The target is a metallopeptidase family protein from Actinomycetes, or possibly one domain of it. Its site combines an arginine-bearing helical surface with neighbouring, largely nonpolar loops.

Target sequence: MRPPLPPIDTRVERFDIAVGAAAEFLRSAWAELREVSFEIGIMPPAATDGIPRWTVLREEKRIILYRIPIERLGHPHHDDDLHRRMMIEGAVFRAAAEYLDRDPWDLGPERFRYF

Starting minibinder, 64 residues: ETIFEFLEEVKDIFADPELVEELIEEGEDAFSEEQKKSLRAMLMEELKEKGNDELIKKLEEVDQ

Co-folded model of the target and the binder:
Amino acid sequence: MRPPLPPIDTRVERFDIAVGAAAEFLRSAWAELREVSFEIGIMPPAATDGIPRWTVLREEKRIILYRIPIERLGHPHHDDDLHRRMMIEGAVFRAAAEYLDRDPWDLGPERFRYF
Amino acid sequence: ETIFEFLEEVKDIFADPELVEELIEEGEDAFSEEQKKSLRAMLMEELKEKGNDELIKKLEEVDQ
């Protein structure tokens, strides 16, 4: 992968890559997820009990990950690429677990369950 | 003042200016009123976590 010329979207590309990699793994590992669309939004609509990081639309076979709440504006302590990727992939796994009505630890290899 | 005008004023306080700039570049018209409500709630949580009472009061005055 080569870096693009400078637009300010390198972090956005890394988010999309992390979501896509996790989704591809989950679809290969779980037949029930093969038809599920893993989508990326920027901000969720309002919810009564907080700010959702994802929405599961089971009847539509859609999972929507929300970029801004997942990355949060204030992550100064763990700003390296590895921790950010693990947080993003963790969100995808938890959303998929909600879709499947399973515990997240049941879904995959240890790297998607980091702490 | 709108939530996006507030965001311009405070973007440097947050640790990730690229995310804030992404919101600003999309523009206010790209977001529904429900999305703006969730953005406001998220900013309020962030400021409360930081303990910035001055900006908390300012955000409470922002048009919702």
């Amino acid at each position: 992968m080569r870096p693009p010329l400078p637009p300010i979207d390198t972090r956005v590309e890394r988010f999309d890559i992390a979501v896509g990699a996790a989704a591809e793994f989950l679809r290969s590992a779980w037949a029930e997820l093969r038809e599920v669309s893993f989508e990326i939004g920027i901000m969720p609509p309002a919810a009564t009990d907080g700010i959702p990081r994802w929405t599961v639309l089971r009847e539509e076979k859609r999972i929507i990950l929300y970029r801004i709440p997942i990355e949060r504006l204030g992550h100064p302590h763990h700003d390296d690429d590895l921790h950010r990727r693990m947080m993003i992939e963790g969100a995808v796994f938890r959303a998929a677990a909600e879709y499947l009505d399973r515990d997240p630890w049941d879904l995959g290899p240890e790297r998607f369950r980091y702490f | 003042e709108t939530i996006f005008e507030f965001l311009e004023e405070v973007k440097d306080i947050f640790a990730d200016p690229e995310l804030v700039e992404e919101l600003i570049e999309e523009g206010e018209d790209a977001f529904s009123e429900e999305q703006k409500k969730s953005l406001r709630a998220m900013l309020m949580e962030e400021l409360k976590e930081k303990g910035n009472d001055e900006l908390i009061k300012k955000l409470e005055e922002v048009d919702q």

All structures and binding outcomes here were predicted by computer, not measured. At the start, the binder's second helix lay against target Arg11, Arg67 and Ile68, while its third followed the target loop from Met43 to Ile51. Each round changed the parent sequence, the best binder so far, and only improvements were carried forward.

Round 1 changed Lys50, a third-helix residue without lasting target contact, to Leu. Predicted binding stayed put. The leucine found no partner either, suggesting that this position lay outside the interface.

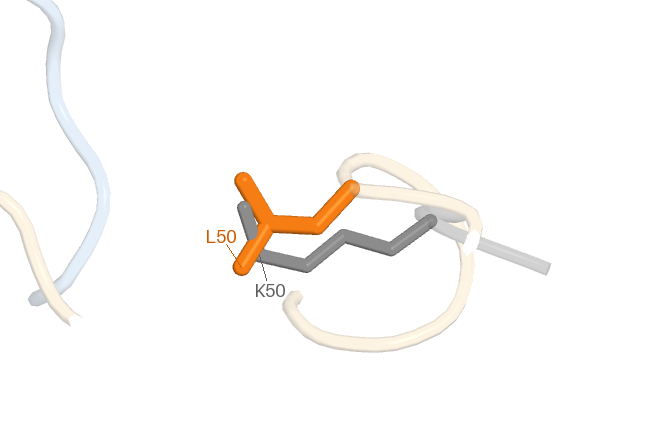
Lys50 to Leu, with the old side chain gray and the new orange; target residues, blue in close-ups, are too distant to appear. Here and below, any dashes link polar atoms that lie close in one sampled model; a bond that most other predictions lack is treated as absent in the text.

Round 2 changed Asp16 to Glu and Leu43 to Gly. Asp16, in a loop, formed a salt bridge with target Arg11, and third-helix Leu43 grazed target Leu73. The modelled variant looked like a worse binder than the parent sequence. It could not be placed reliably; glycine may have destabilized the helix, but neither change was tested alone.

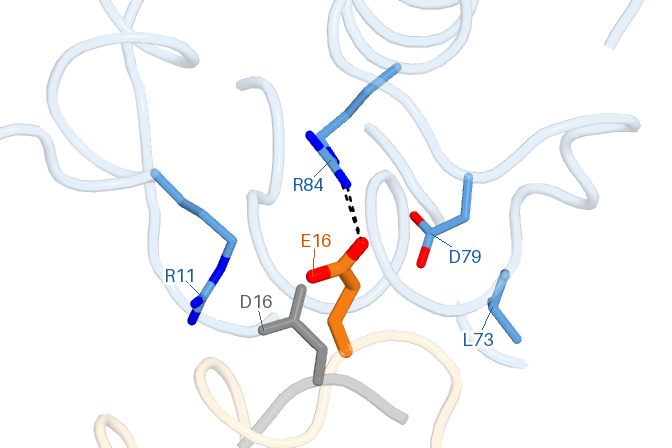
Asp16 to Glu, with target Arg11, Leu73, Diff-chain neighbours Asp79 and Arg84.

Round 3 changed the same salt-bridging Asp16 to Trp, and second-helix Glu25, which brushed target Ile8, to Ile. The computed verdict was that binding worsened. No dependable arrangement emerged, though losing acidic groups near target arginines was a plausible cost.

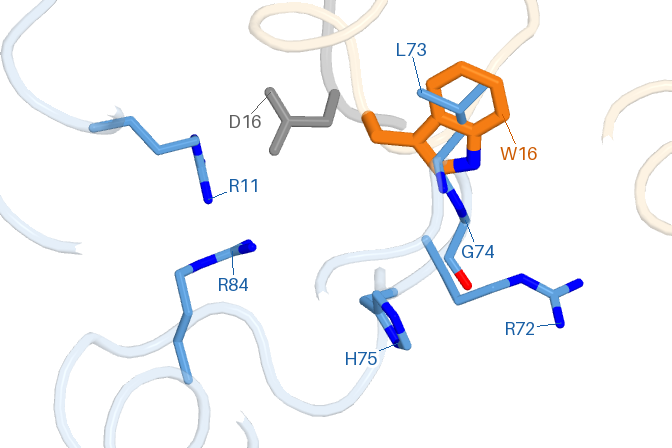
Asp16 to Trp, overlaid on the earlier pose, with target Arg11, Arg72 and Leu73.

Round 4 changed Glu22, the second-helix salt-bridge partner of target Arg67, to Asp. This binder was predicted to engage the target as tightly as the parent sequence. The shorter acid gave up the bridge and rested against target Val12, so the bridge seemed dispensable in this pose.

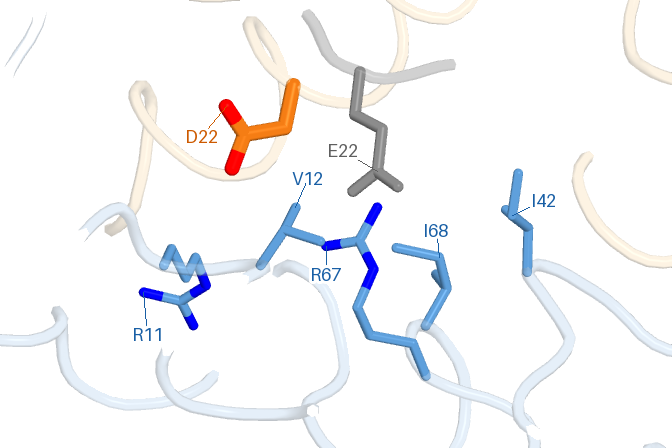
Glu22 to Asp, with target Arg11, Val12 and Arg67.

Round 5 changed third-helix Gln35 to Tyr. The glutamine lay against target Met43 and hydrogen-bonded to its backbone. When tyrosine was introduced, predicted binding weakened. The binder's placement became uncertain, perhaps because the bulky ring could not reproduce the amide's bond.

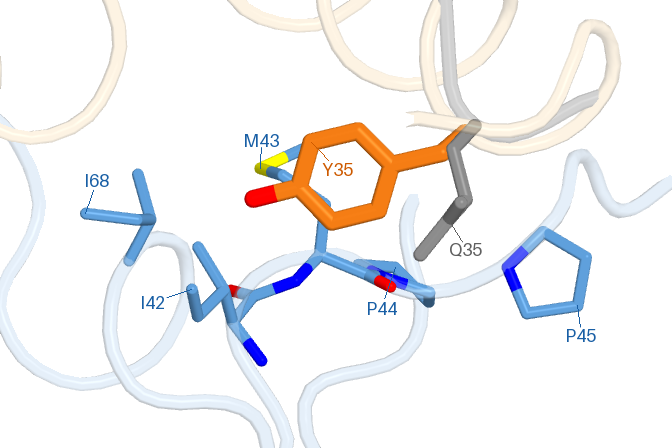
Gln35 to Tyr, overlaid on the earlier pose, with target Met43, Pro44 and Pro45.

Round 6 changed third-helix Met42, nestled among target Ile51, Ile68 and Leu73, to Arg. Computationally, the variant bound unfavorably compared with the parent sequence. No trustworthy pose resulted, but a charge probably suited this nonpolar patch poorly.

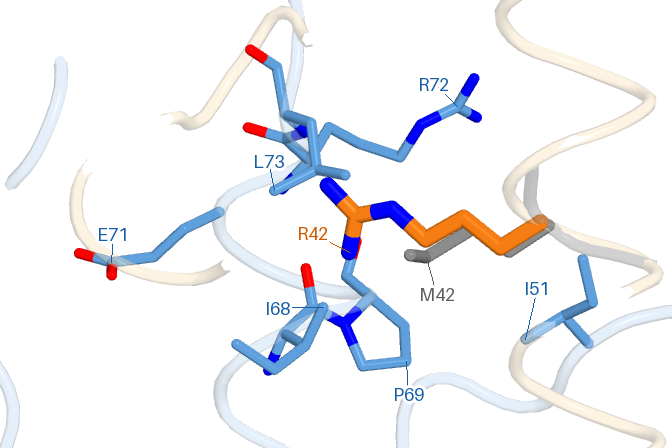
Met42 to Arg, overlaid on the earlier pose, with target Ile51, Ile68 and Leu73.

Round 7 changed third-helix Lys37, which touched target Ala46, to Ile. Predicted binding went up sharply, and the variant became the parent sequence. Ile37 kept that contact, but the binder shifted, bringing its Glu18 onto target Leu5 and its Glu22 onto target Ile8. A nonpolar side chain may have suited the alanine better, although the local contact hardly explained so large a gain.

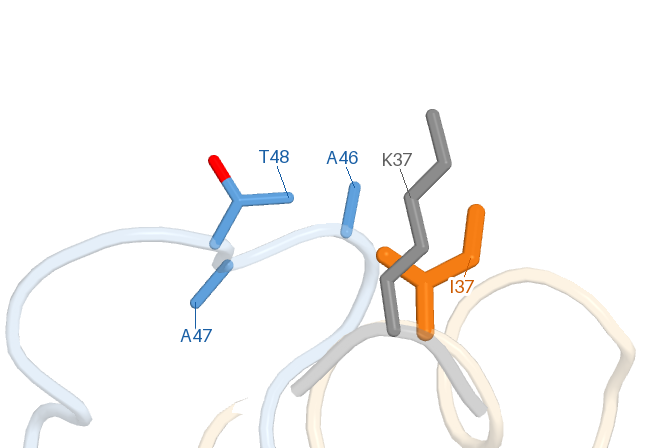
Lys37 to Ile, with target Ala46, Ala47 and Thr48.

Round 8 changed third-helix Ser38, hydrogen-bonded to the target backbone at Pro44, Ala46 and Ala47, to Tyr. In the prediction, this looked like a far worse binder. Tyr38 lost those bonds and met target Ile51 as the binder moved, presumably because the ring could not fit where serine had.

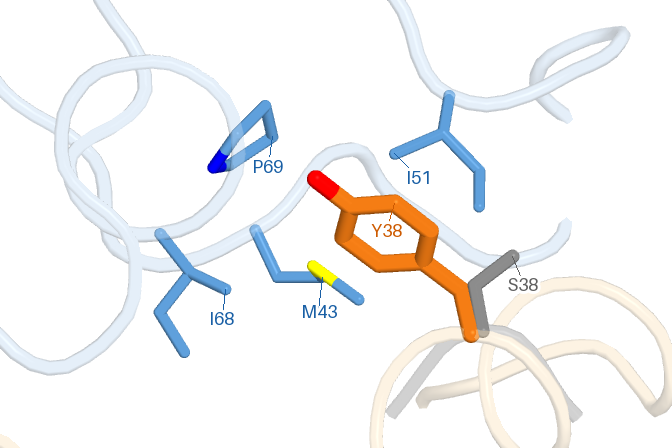
Ser38 to Tyr, with the old binder overlaid on the new pose, near target Met43, Ile51 and Ile68.

Round 9 changed second-helix Glu21 to Tyr and Met42 to Val. The former touched target Leu5, the latter target Met43, Ile68 and Arg72. The computed verdict was steady binding. Tyr21 had no lasting partner, while Val42 met target Met43, Ile51 and Leu73. Valine apparently preserved useful nonpolar packing, though the changes could have offset each other.

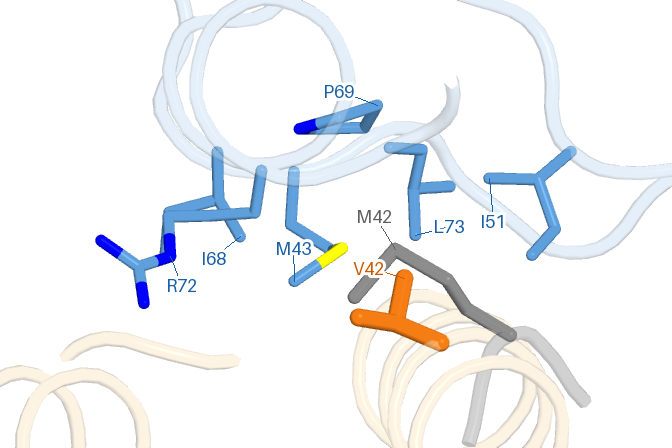
Met42 to Val, with target Met43, Ile51 and Leu73.

Round 10 changed second-helix Glu26 to Asp. The glutamate lay against target Ile8 and Ile42 and paired with target Arg67. This binder was expected to engage far less tightly than the parent sequence. The pose shifted and Asp26 held none of those contacts, suggesting that reach mattered as well as charge.

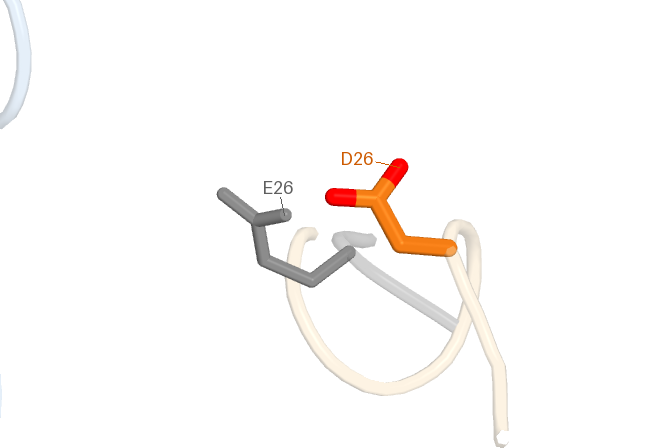
Glu26 to Asp, with the old binder overlaid on the new pose and no target residue near enough to draw.

Round 11 changed Glu25, now touching target Ile8 and salt-bridged to target Arg11, to Lys. With lysine introduced, modelled binding weakened greatly. Lys25 lost both partners and the binder moved, consistent with attraction to the arginine turning into repulsion.

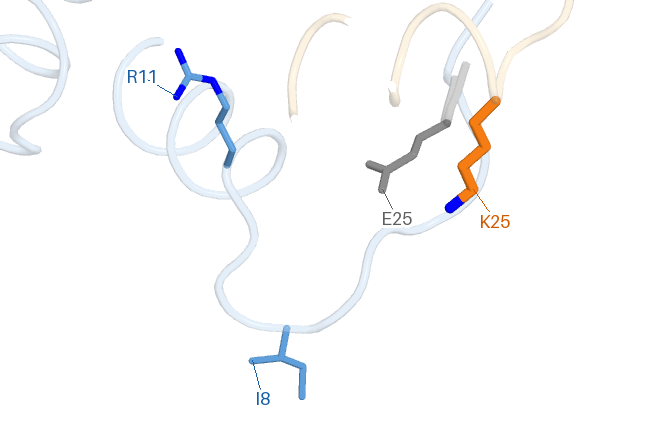
Glu25 to Lys, with target Ile8 and Arg11.

Round 12 changed Met42, still against target Met43, Ile68 and Arg72, to Leu. Computationally, the variant bound less favorably than the parent sequence. Leu42 contacted target Ile51 and Ile68 in a shifted pose. Since valine had been tolerated alongside another change, shape seemed to matter beyond nonpolar character.

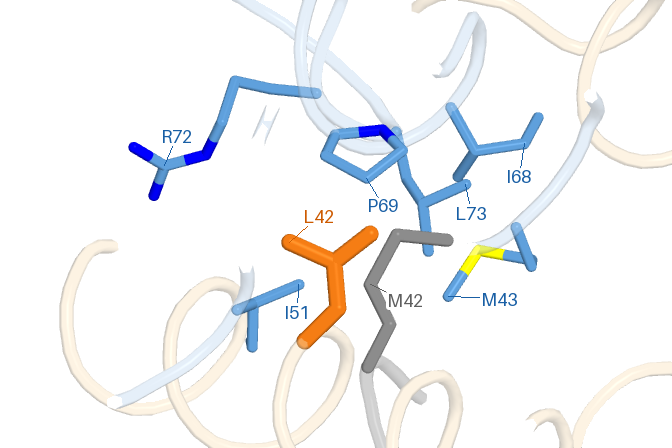
Met42 to Leu, with target Met43, Ile51, Ile68 and Arg72.

Round 13 changed third-helix Ala41, which rested on target Thr48, to Glu. Predicted binding went down steeply. Glu41 lay against target Ile51 and the binder was displaced, perhaps because a long, charged side chain could not sit so close to the loop.

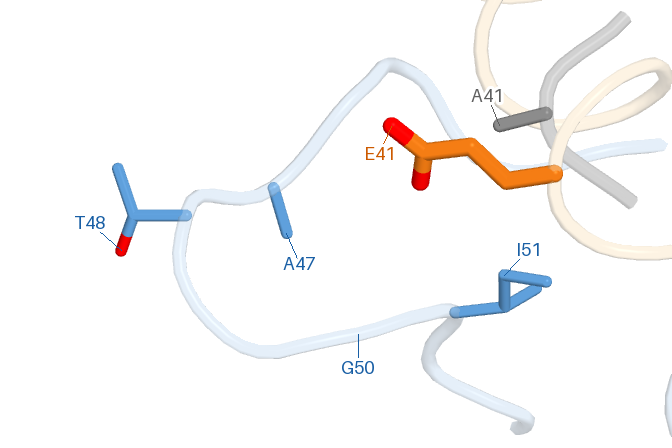
Ala41 to Glu, with target Ala47, Thr48 and Ile51.

Round 14 changed Pro17 to Asp and Glu34 to Asp. Second-helix Pro17 touched target Arg2; third-helix Glu34 lay along target Pro45 and Ala46, bonding backbone to backbone with the latter. The modelled variant looked like a poorer binder. Asp17 gained a salt bridge to target Arg72 and Asp34 retained the old contacts, leaving the cause unclear, although binder Ser38 lost its bond to target Ala47.

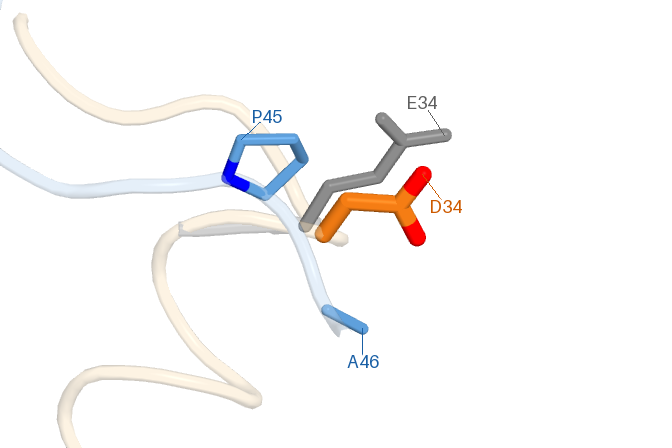
Glu34 to Asp, with target Pro45 and Ala46.

Round 15 changed Ala15, a loop residue without a consistent target partner, to Pro. The computed verdict was improved binding, and Pro15 joined the parent sequence. It made no lasting contact itself, but binder Glu18 gained a salt bridge to target Arg72. Proline may have helped indirectly by stiffening the loop before the second helix.

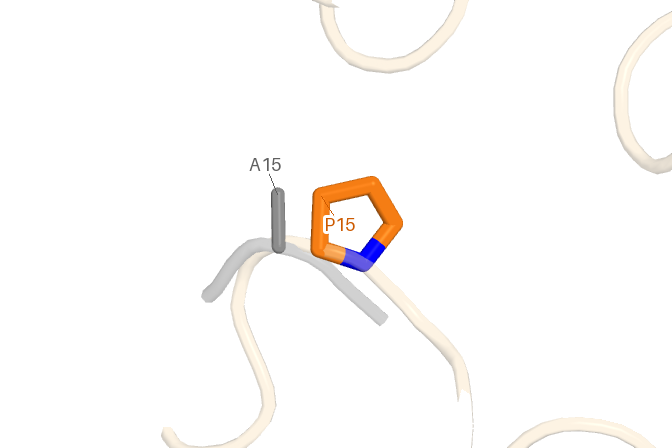
Ala15 to Pro, with no target residue close enough to show.

Round 16 changed third-helix Leu39, which only skimmed target Met43, to Tyr. This binder was predicted to hold the target less tightly than the parent sequence. Tyr39 made fuller contact with that methionine, so the contacts did not explain the decline.

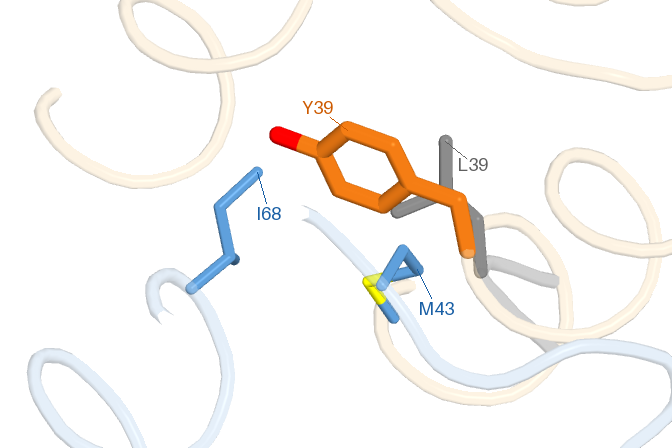
Leu39 to Tyr, with target Met43 and Ile68.

Round 17 changed Ser38, still bonded to the target backbone at Pro44, Ala46 and Ala47, to Leu. When leucine was introduced, predicted binding weakened severely. It touched the same residues without hydrogen bonding, and binder Glu34 lost its backbone bond to target Ala46. Together with the tyrosine result, this implied a need for a side chain both small and polar.

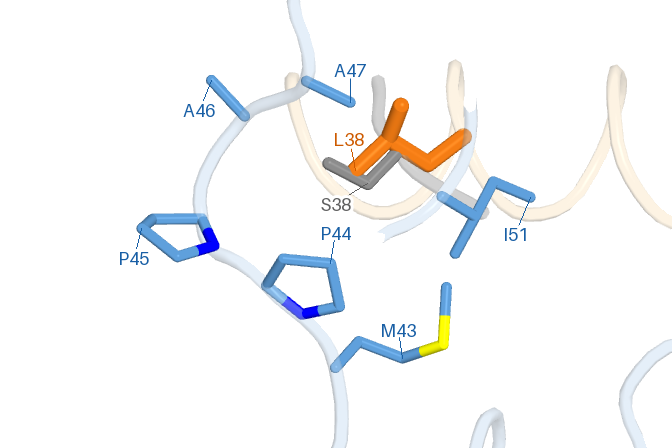
Ser38 to Leu, with target Pro44, Ala46 and Ala47.

Round 18 changed Glu22 to Asp and neighbouring Leu23 to Val. Glu22 paired with target Arg67 while lying near the like-charged target Glu71, and Leu23 grazed target Ile68. Computationally, the variant bound favorably compared with the parent sequence, and both changes were kept. Asp22 remained near that glutamate but bridged target Arg11, Arg67 and Arg72, while Val23 settled against target Ile68. Either could have helped; Asp22 alone had been neutral, but in an earlier parent sequence and pose.

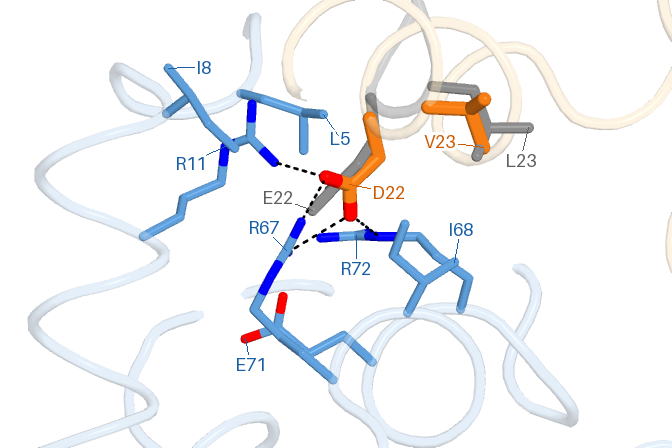
Glu22 to Asp and Leu23 to Val, with target Arg11, Arg67, Ile68 and Arg72.

The best design overall carried Pro15, Asp22, Val23 and Ile37. It was predicted to bind far better than the starting design, with a confidently modelled interface.

Final sequence: ETIFEFLEEVKDIFPDPELVEDVIEEGEDAFSEEQKISLRAMLMEELKEKGNDELIKKLEEVDQ

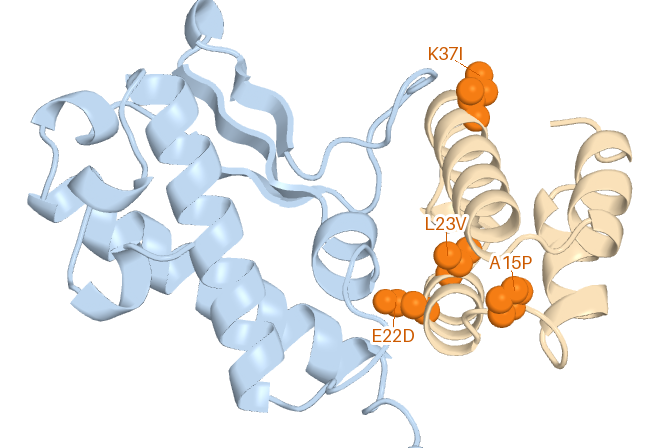
The final complex, with the target pale blue, the binder pale orange and side chains that differ from the start as orange spheres.

Against this target, the predictions favor an acidic second helix, with binder Glu18, Asp22, Glu25 and Glu26 facing the cluster of target Arg11, Arg67 and Arg72. Along the target loop, they favor hydrogen bonds to its backbone from binder Gln35, the small Ser38 and the main chain of Glu34, supported by nonpolar Ile37 and compact Ala41. Binder Val23, Phe31 and Met42 cover the nonpolar surface around target Met43 and Ile68, although Phe31 was never varied, and proline is favored at binder loop position 15.

In the binder, the predictions argue against a positive charge at 25 or 42, a shorter acid at 26, tyrosine at 35 or 39, bulk at 38, glutamate at 41 and leucine at 42.